Engineer: The target is a Mutator family transposase from Streptomyces.

Target sequence: MADKVREDDAIRGVVERLTSAFSATHSPADVEAAVAKTHASFMDRPVREFVPVLVERKARALLSESSG

Starting minibinder: SLKKDIRKGKRRTKKSVKRKVKKASPEIRKEAREKFEKGVEKIFKKVIKILTEDDDKKLEKYLKELQQALDEVARWVKKKIKKEKKKQ

Predicted complex (target, then binder):
């Protein structure tokens, strides 16, 4: 229960940071979609502690590759 | 900072393993401790060391290795606890 809340709060922080970082090239909706897709790719992992770290790094890479 | 997050995560994951085996036999508790120490702690050290270097590709590689090693320990613990319950 508390771990799920902590994870969700951390993911919200990821969205906020990436929205700010990519505001010149991507809409907030694009950032939210990239984070959600990346987060979904980790949903079956048994250890959740580092999922937000991995999500931020992978979503950042995706957004960097798609910026035009 | 990411370094602080990784250190906190190490403490939390180690505590999580200890909690999950708290009521298991002393042999399983010792095995879980050794599994974490031998399988995971070296990778945590590699991640922390690489954070002081500007090598993003190695950091990605080590973070992936860390997640995989933690998942292996978690799966091992789940299997051992399930097996111990069947013997009772």

Analyst: Every structure and outcome here is a computed prediction, not a measurement.

Engineer: What does Q67R, in the binder's third helix, do?

Analyst: It is predicted to impair binding severely, so the starting design remains the current lead. Binder Q67 hydrogen-bonds to the backbone of target V47 and rests against target L54. With arginine, the binder cannot be placed reliably. The longer, charged side chain may be unable to reproduce the amide's fit.

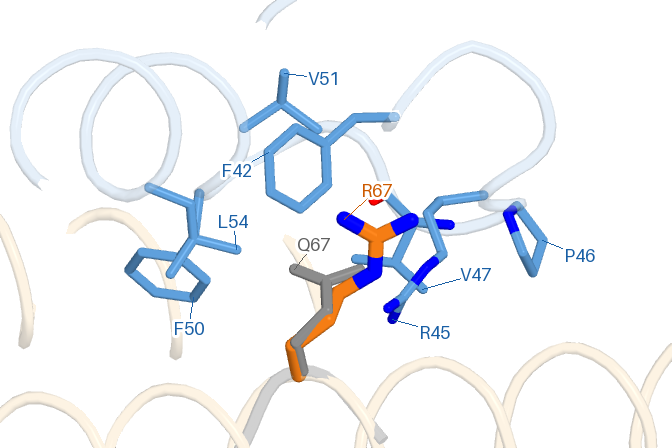
Q67R overlaid on the earlier design's pose, with the old side chain gray, the new one orange and target residues, including V47 and L54, blue. Only one of the repeated predictions is pictured each time, with dashes for its possible hydrogen bonds; a bond that most other predictions lack is treated as absent in the text.

Engineer: And D5N/D56A, in the first and third helices?

Analyst: This mutant ranks far lower, and its docking is uncertain. In the current lead, binder D5 only grazes target F50, whereas binder D56 forms a salt bridge with target R57. Losing that bridge is a plausible cause, but the two substitutions cannot be separated.

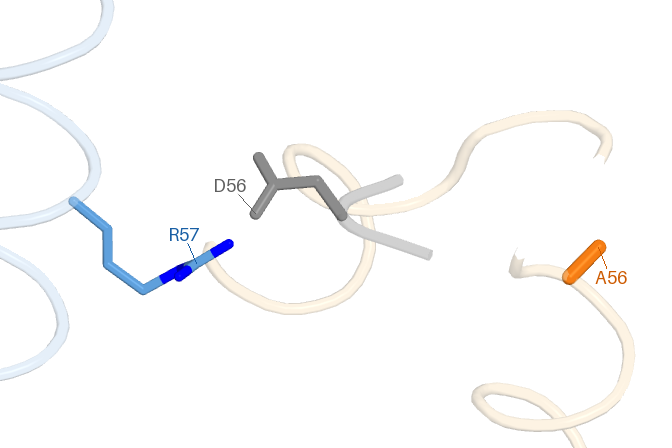
D56A beside target R57, overlaid on the earlier pose.

Engineer: How does L63Y/A74E fare, with both in the third helix?

Analyst: It ranks much lower, with no dependable binding arrangement. Binder L63 originally lies against target R57, and binder A74 against target P46. Both replacements are larger, and glutamate brings charge beside a nonpolar ring, so either could disturb the fit.

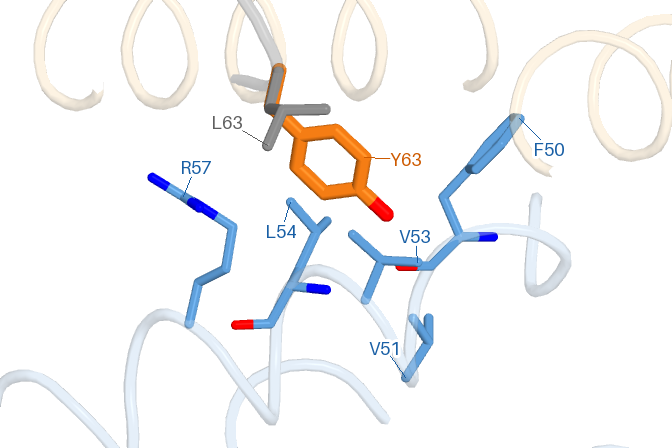
L63Y superimposed on the earlier pose, near target V53, L54 and R57.

Engineer: What about L70A, in the same helix?

Analyst: L70A is predicted to improve binding, and this mutant becomes the current lead. Leucine touches target V47 and F50, while alanine keeps only V47. The binder's first helix adjusts too: D5 replaces L2 against target V53, and target E49 loses its salt bridge with binder R12 and its contact with binder T13. These losses do not explain the gain, though a smaller side chain may let the third helix settle more comfortably.

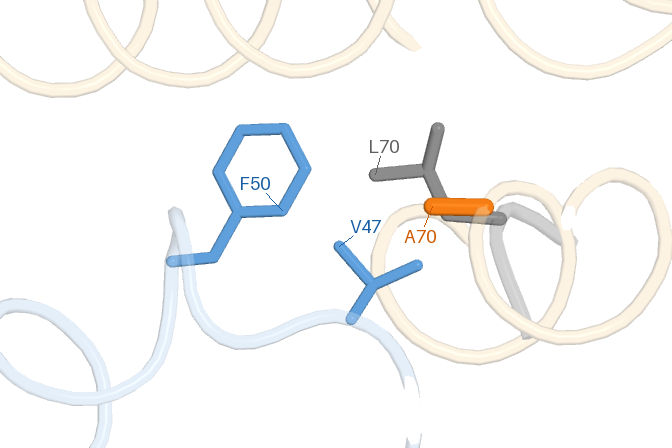
L70A with target V47 and F50.

Engineer: What happens with L2V/R12M, in the first helix?

Analyst: The pair ranks far below the current lead and yields no trustworthy complex. Binder L2 only brushes target V53 and R57. Binder R12 lies against target R6 and E49, so methionine would relieve repulsion from R6 but also remove a charge complementary to E49. Which substitution does the damage is unresolved.

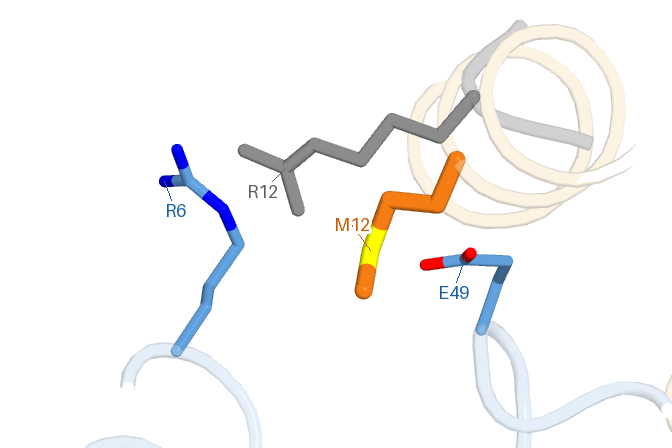
R12M near target R6 and E49, overlaid on the earlier pose.

Engineer: And R12Q/Q68L, spanning the first and third helices?

Analyst: That mutant is predicted to impair binding. Binder Q12 still touches target E49 but loses both the contact and the like-charge encounter with target R6. Binder position 68 skims target R45 as either glutamine or leucine. Removing the apparent repulsion is not enough to help in this pairing.

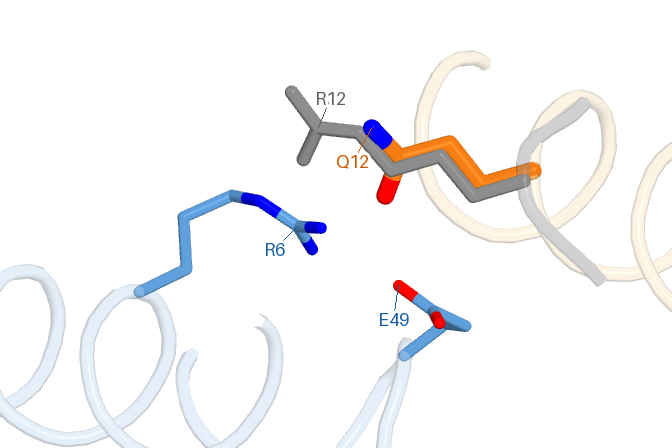
R12Q with target R6 and E49.

Engineer: What does E60G do in the third helix?

Analyst: The ranking is essentially unchanged, so the current lead keeps E60. Glutamate lies along target R57 and forms a salt bridge with it, whereas glycine hardly reaches it. Meanwhile, binder D56 gains a backbone hydrogen bond to R57, binder A74 meets target P46, binder L2 replaces D5 at target V53, and binder L63 leaves target L54. These adjustments may offset the missing bridge.

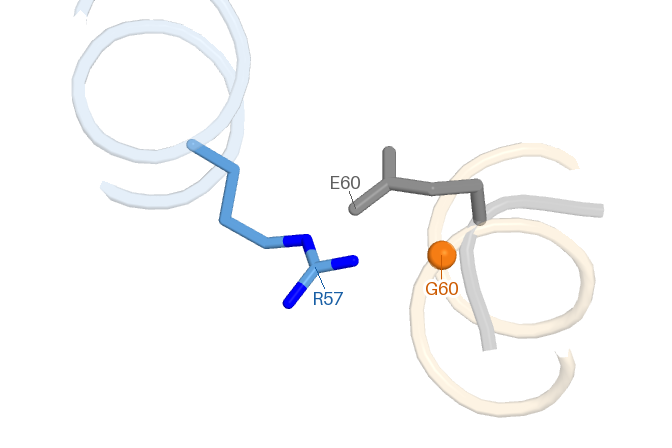
E60G beside target R57.

Engineer: How about L66K/A70G, further along that helix?

Analyst: Together they are predicted to impair binding greatly, and the binder's placement becomes unreliable. In the current lead, binder L66 covers target F50 and binder A70 meets target V47. Lysine would put a charge on this hydrophobic patch, while glycine removes the contacting methyl group and tends to destabilize helices. Either or both could matter.

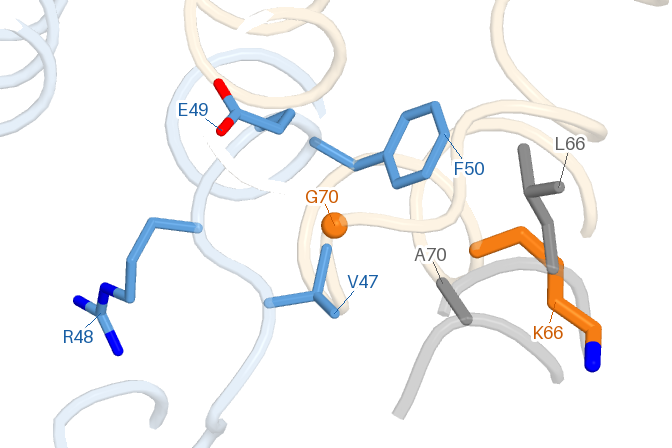
L66K/A70G superimposed on the earlier pose, near target V47 and F50.

Engineer: What is the effect of L63I?

Analyst: It ranks far lower. Binder L63 touches target L54 and R57. Isoleucine keeps both and adds target V53, which loses its contact with binder D5. The contacts alone do not account for so large a drop. Isoleucine branches next to the backbone, which may suit this helical site less well.

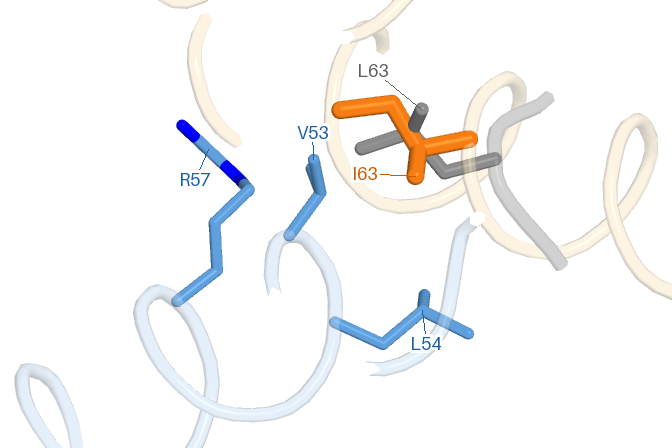
L63I with target V53, L54 and R57.

Engineer: And L63Y by itself?

Analyst: Tyrosine is also predicted to impair binding sharply, leaving no credible docking arrangement. Its ring may be too bulky for the space leucine occupies beside target L54 and R57. This suggests that L63Y could have sufficed for the earlier drop with A74E, though it says nothing about A74E alone.

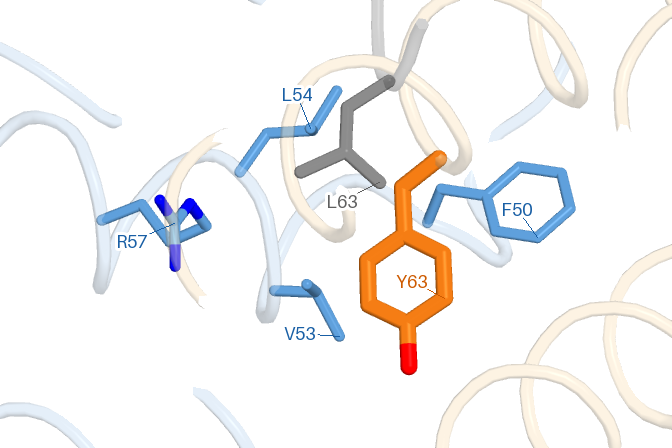
L63Y overlaid on the earlier pose, with target F50, V53, L54 and R57.

Engineer: Where does D56E/A70Y land, with both in the third helix?

Analyst: It ranks much lower, and no convincing complex emerges. Glutamate preserves the charge binder D56 offers target R57 but changes its reach. Tyrosine puts a large ring where binder A70 meets target V47. Crowding there would agree with alanine outranking leucine, but this pair does not isolate the cause.

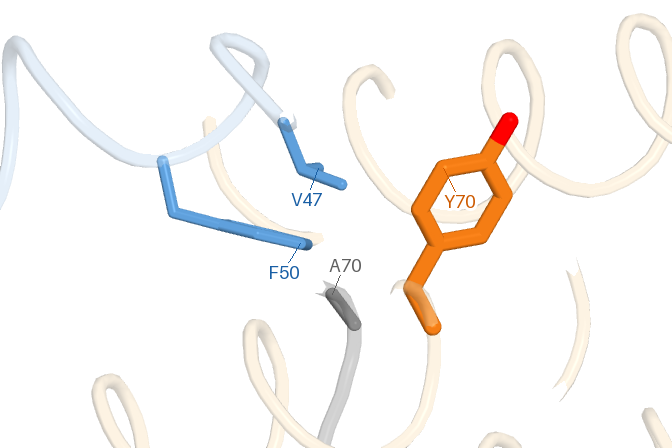
A70Y with target V47 and F50.

Engineer: What about E60D?

Analyst: This mutant ranks higher and becomes the current lead, carrying L70A/E60D. Aspartate keeps the salt bridge to target R57 without lying along its side chain as glutamate does. Binder L63 also loses its contacts with target L54 and R57, and binder D5 leaves target V53. Since glycine here makes little difference, the benefit may come from making the bridge with a shorter, less flexible side chain.

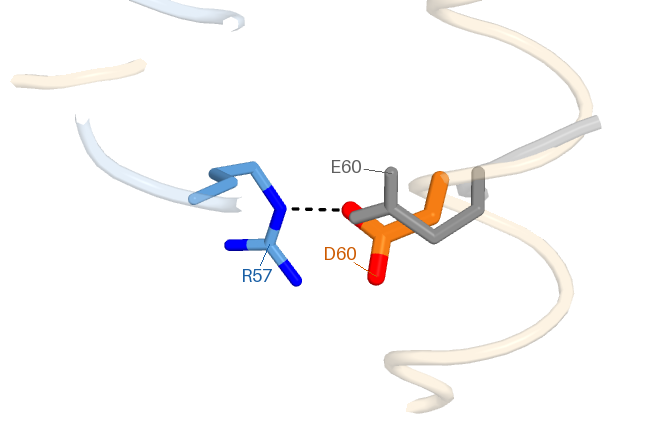
E60D beside target R57.

Engineer: What does K10H do in the first helix?

Analyst: Predicted binding stays about the same, and the substitution is not kept. Lysine only grazes target F50, while histidine rests against it, but binder T13 loses a contact with target V47. The gain and loss may cancel.

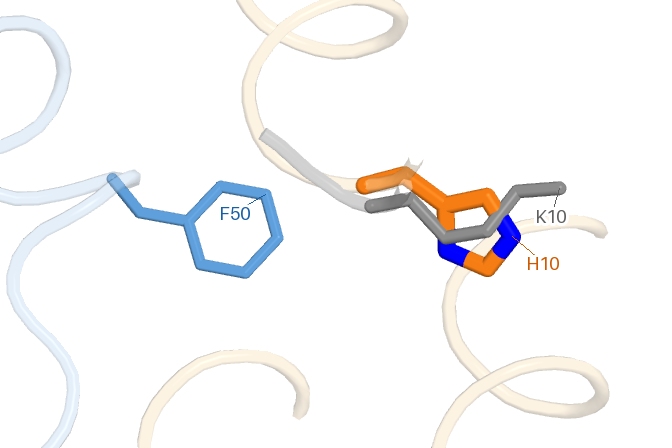
K10H beside target F50.

Engineer: And L66I, back in the third helix?

Analyst: L66I is predicted to impair binding. Both side chains contact target F50, and the first helix even gains contacts: binder D5 with target V53, and binder I6 with target F50 and V53. Those additions leave the decline unexplained. Isoleucine's shape or weaker preference for helices may be responsible.

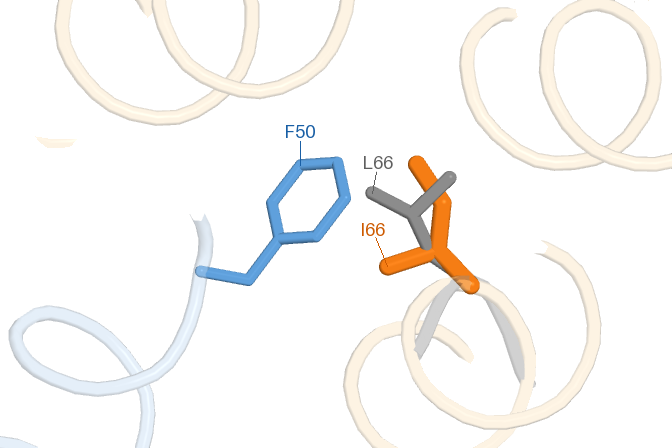
L66I beside target F50.

Engineer: How does Q67M compare with the current lead?

Analyst: It ranks far lower. Methionine keeps glutamine's contact with target L54 and adds target F42, R45, F50 and V51, but its side chain cannot make the hydrogen bond to the backbone of target V47. Binder L63 also gains target V53, while binder T13 loses V47. Taken with Q67R, this suggests that a well-placed amide matters more here than broader packing.

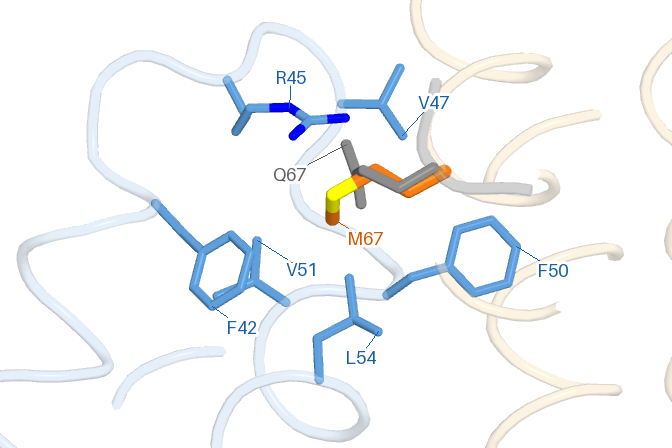
Q67M among target F42, R45, V47, F50, V51 and L54.

Engineer: What about K10H/I48N, which brings in the second helix?

Analyst: The combination ranks lower. Binder H10 again settles against target F50, and binder L2 picks up target R57. Binder position 48 has no consistent target contact before or after. Because K10H alone is neutral, I48N is the likelier cause, perhaps because a polar side chain weakens the packing between the binder's own helices.

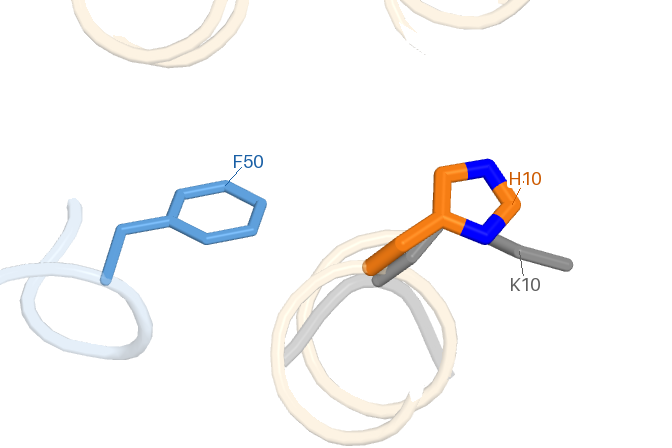
K10H with target F50.

Engineer: What comes of K64D/Q68D, in the third helix?

Analyst: The pair is predicted to improve binding, and both substitutions join the current lead. Binder K64 has no lasting target contact, but D64 forms a salt bridge with target K58. Binder Q68 merely skims target R45, while D68 forms a salt bridge with it. Binder A74 also gains contact with target P46. Better charge matching with this basic surface probably explains the gain, though neither substitution can be credited alone.

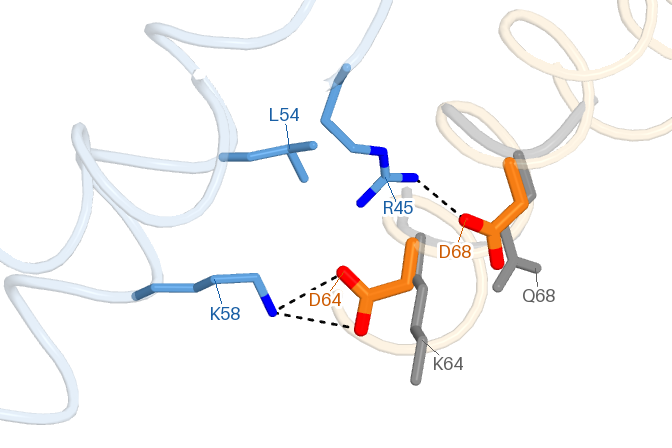
K64D/Q68D with target R45, L54 and K58.

Engineer: And D71A, about a turn further along?

Analyst: It ranks far lower and is not kept. Binder D71 lies against target R45 and P46, forms a salt bridge with R45 and hydrogen-bonds to the backbone of target V47. Alanine only brushes P46 and V47. Binder D68 also loses its bridge to R45, and binder A74 and R75 come away from P46, suggesting that D71 holds this whole stretch in place.

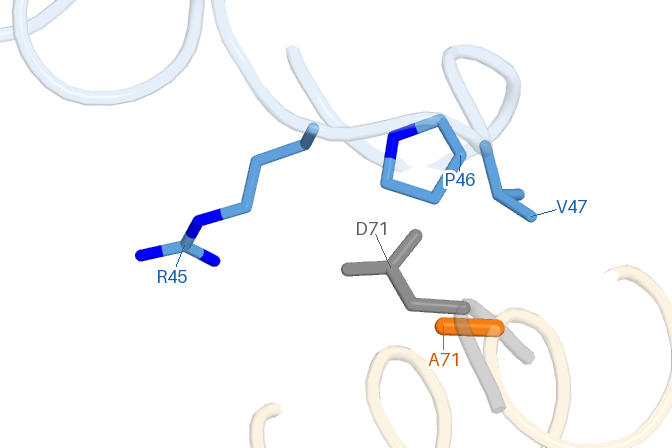
D71A with target R45, P46 and V47.

Engineer: Which design is best overall?

Analyst: The one carrying E60D/K64D/Q68D/L70A, which ranks far higher than the start and has a confidently predicted interface.

Final sequence: SLKKDIRKGKRRTKKSVKRKVKKASPEIRKEAREKFEKGVEKIFKKVIKILTEDDDKKLDKYLDELQDAADEVARWVKKKIKKEKKKQ

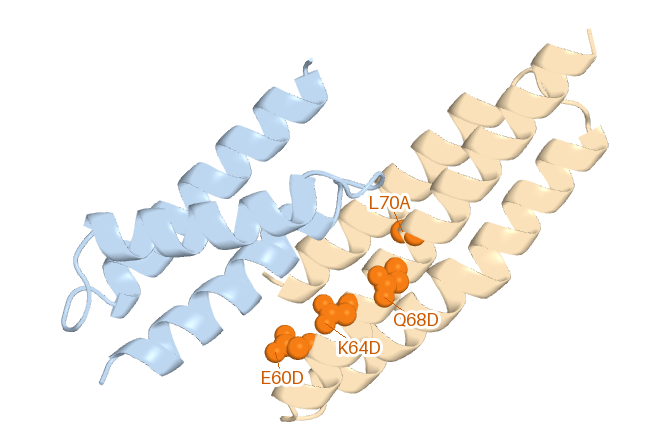
The final complex, with the target pale blue, the binder pale orange and side chains that differ from the start as orange spheres.

Engineer: What does this target want from a binder?

Analyst: The predictions favor an acidic face on the binder's third helix, with D56 and D60 at target R57, D64 at target K58, and D68 and D71 at target R45. Binder Q67 and D71 appear to anchor that helix through hydrogen bonds to the target loop's backbone at V47, so those sites call for an amide and a carboxylate.

Among nonpolar binder positions, they favor leucine at 63, leucine at 66 against target F50, and a small alanine at 70 against target V47. Binder L59 rests on target R57, A74 and R75 rest on target P46, and L2, R12 and T13 add contacts from the first helix, though none of these is tested alone.

They disfavor isoleucine at 63 or 66, tyrosine at 63, and giving up either anchoring hydrogen bond, even for extra hydrophobic contact at 67. With less certainty, because the substitutions come in pairs, they also argue against charge at 66, glycine or a large ring at 70, and a polar replacement for binder I48.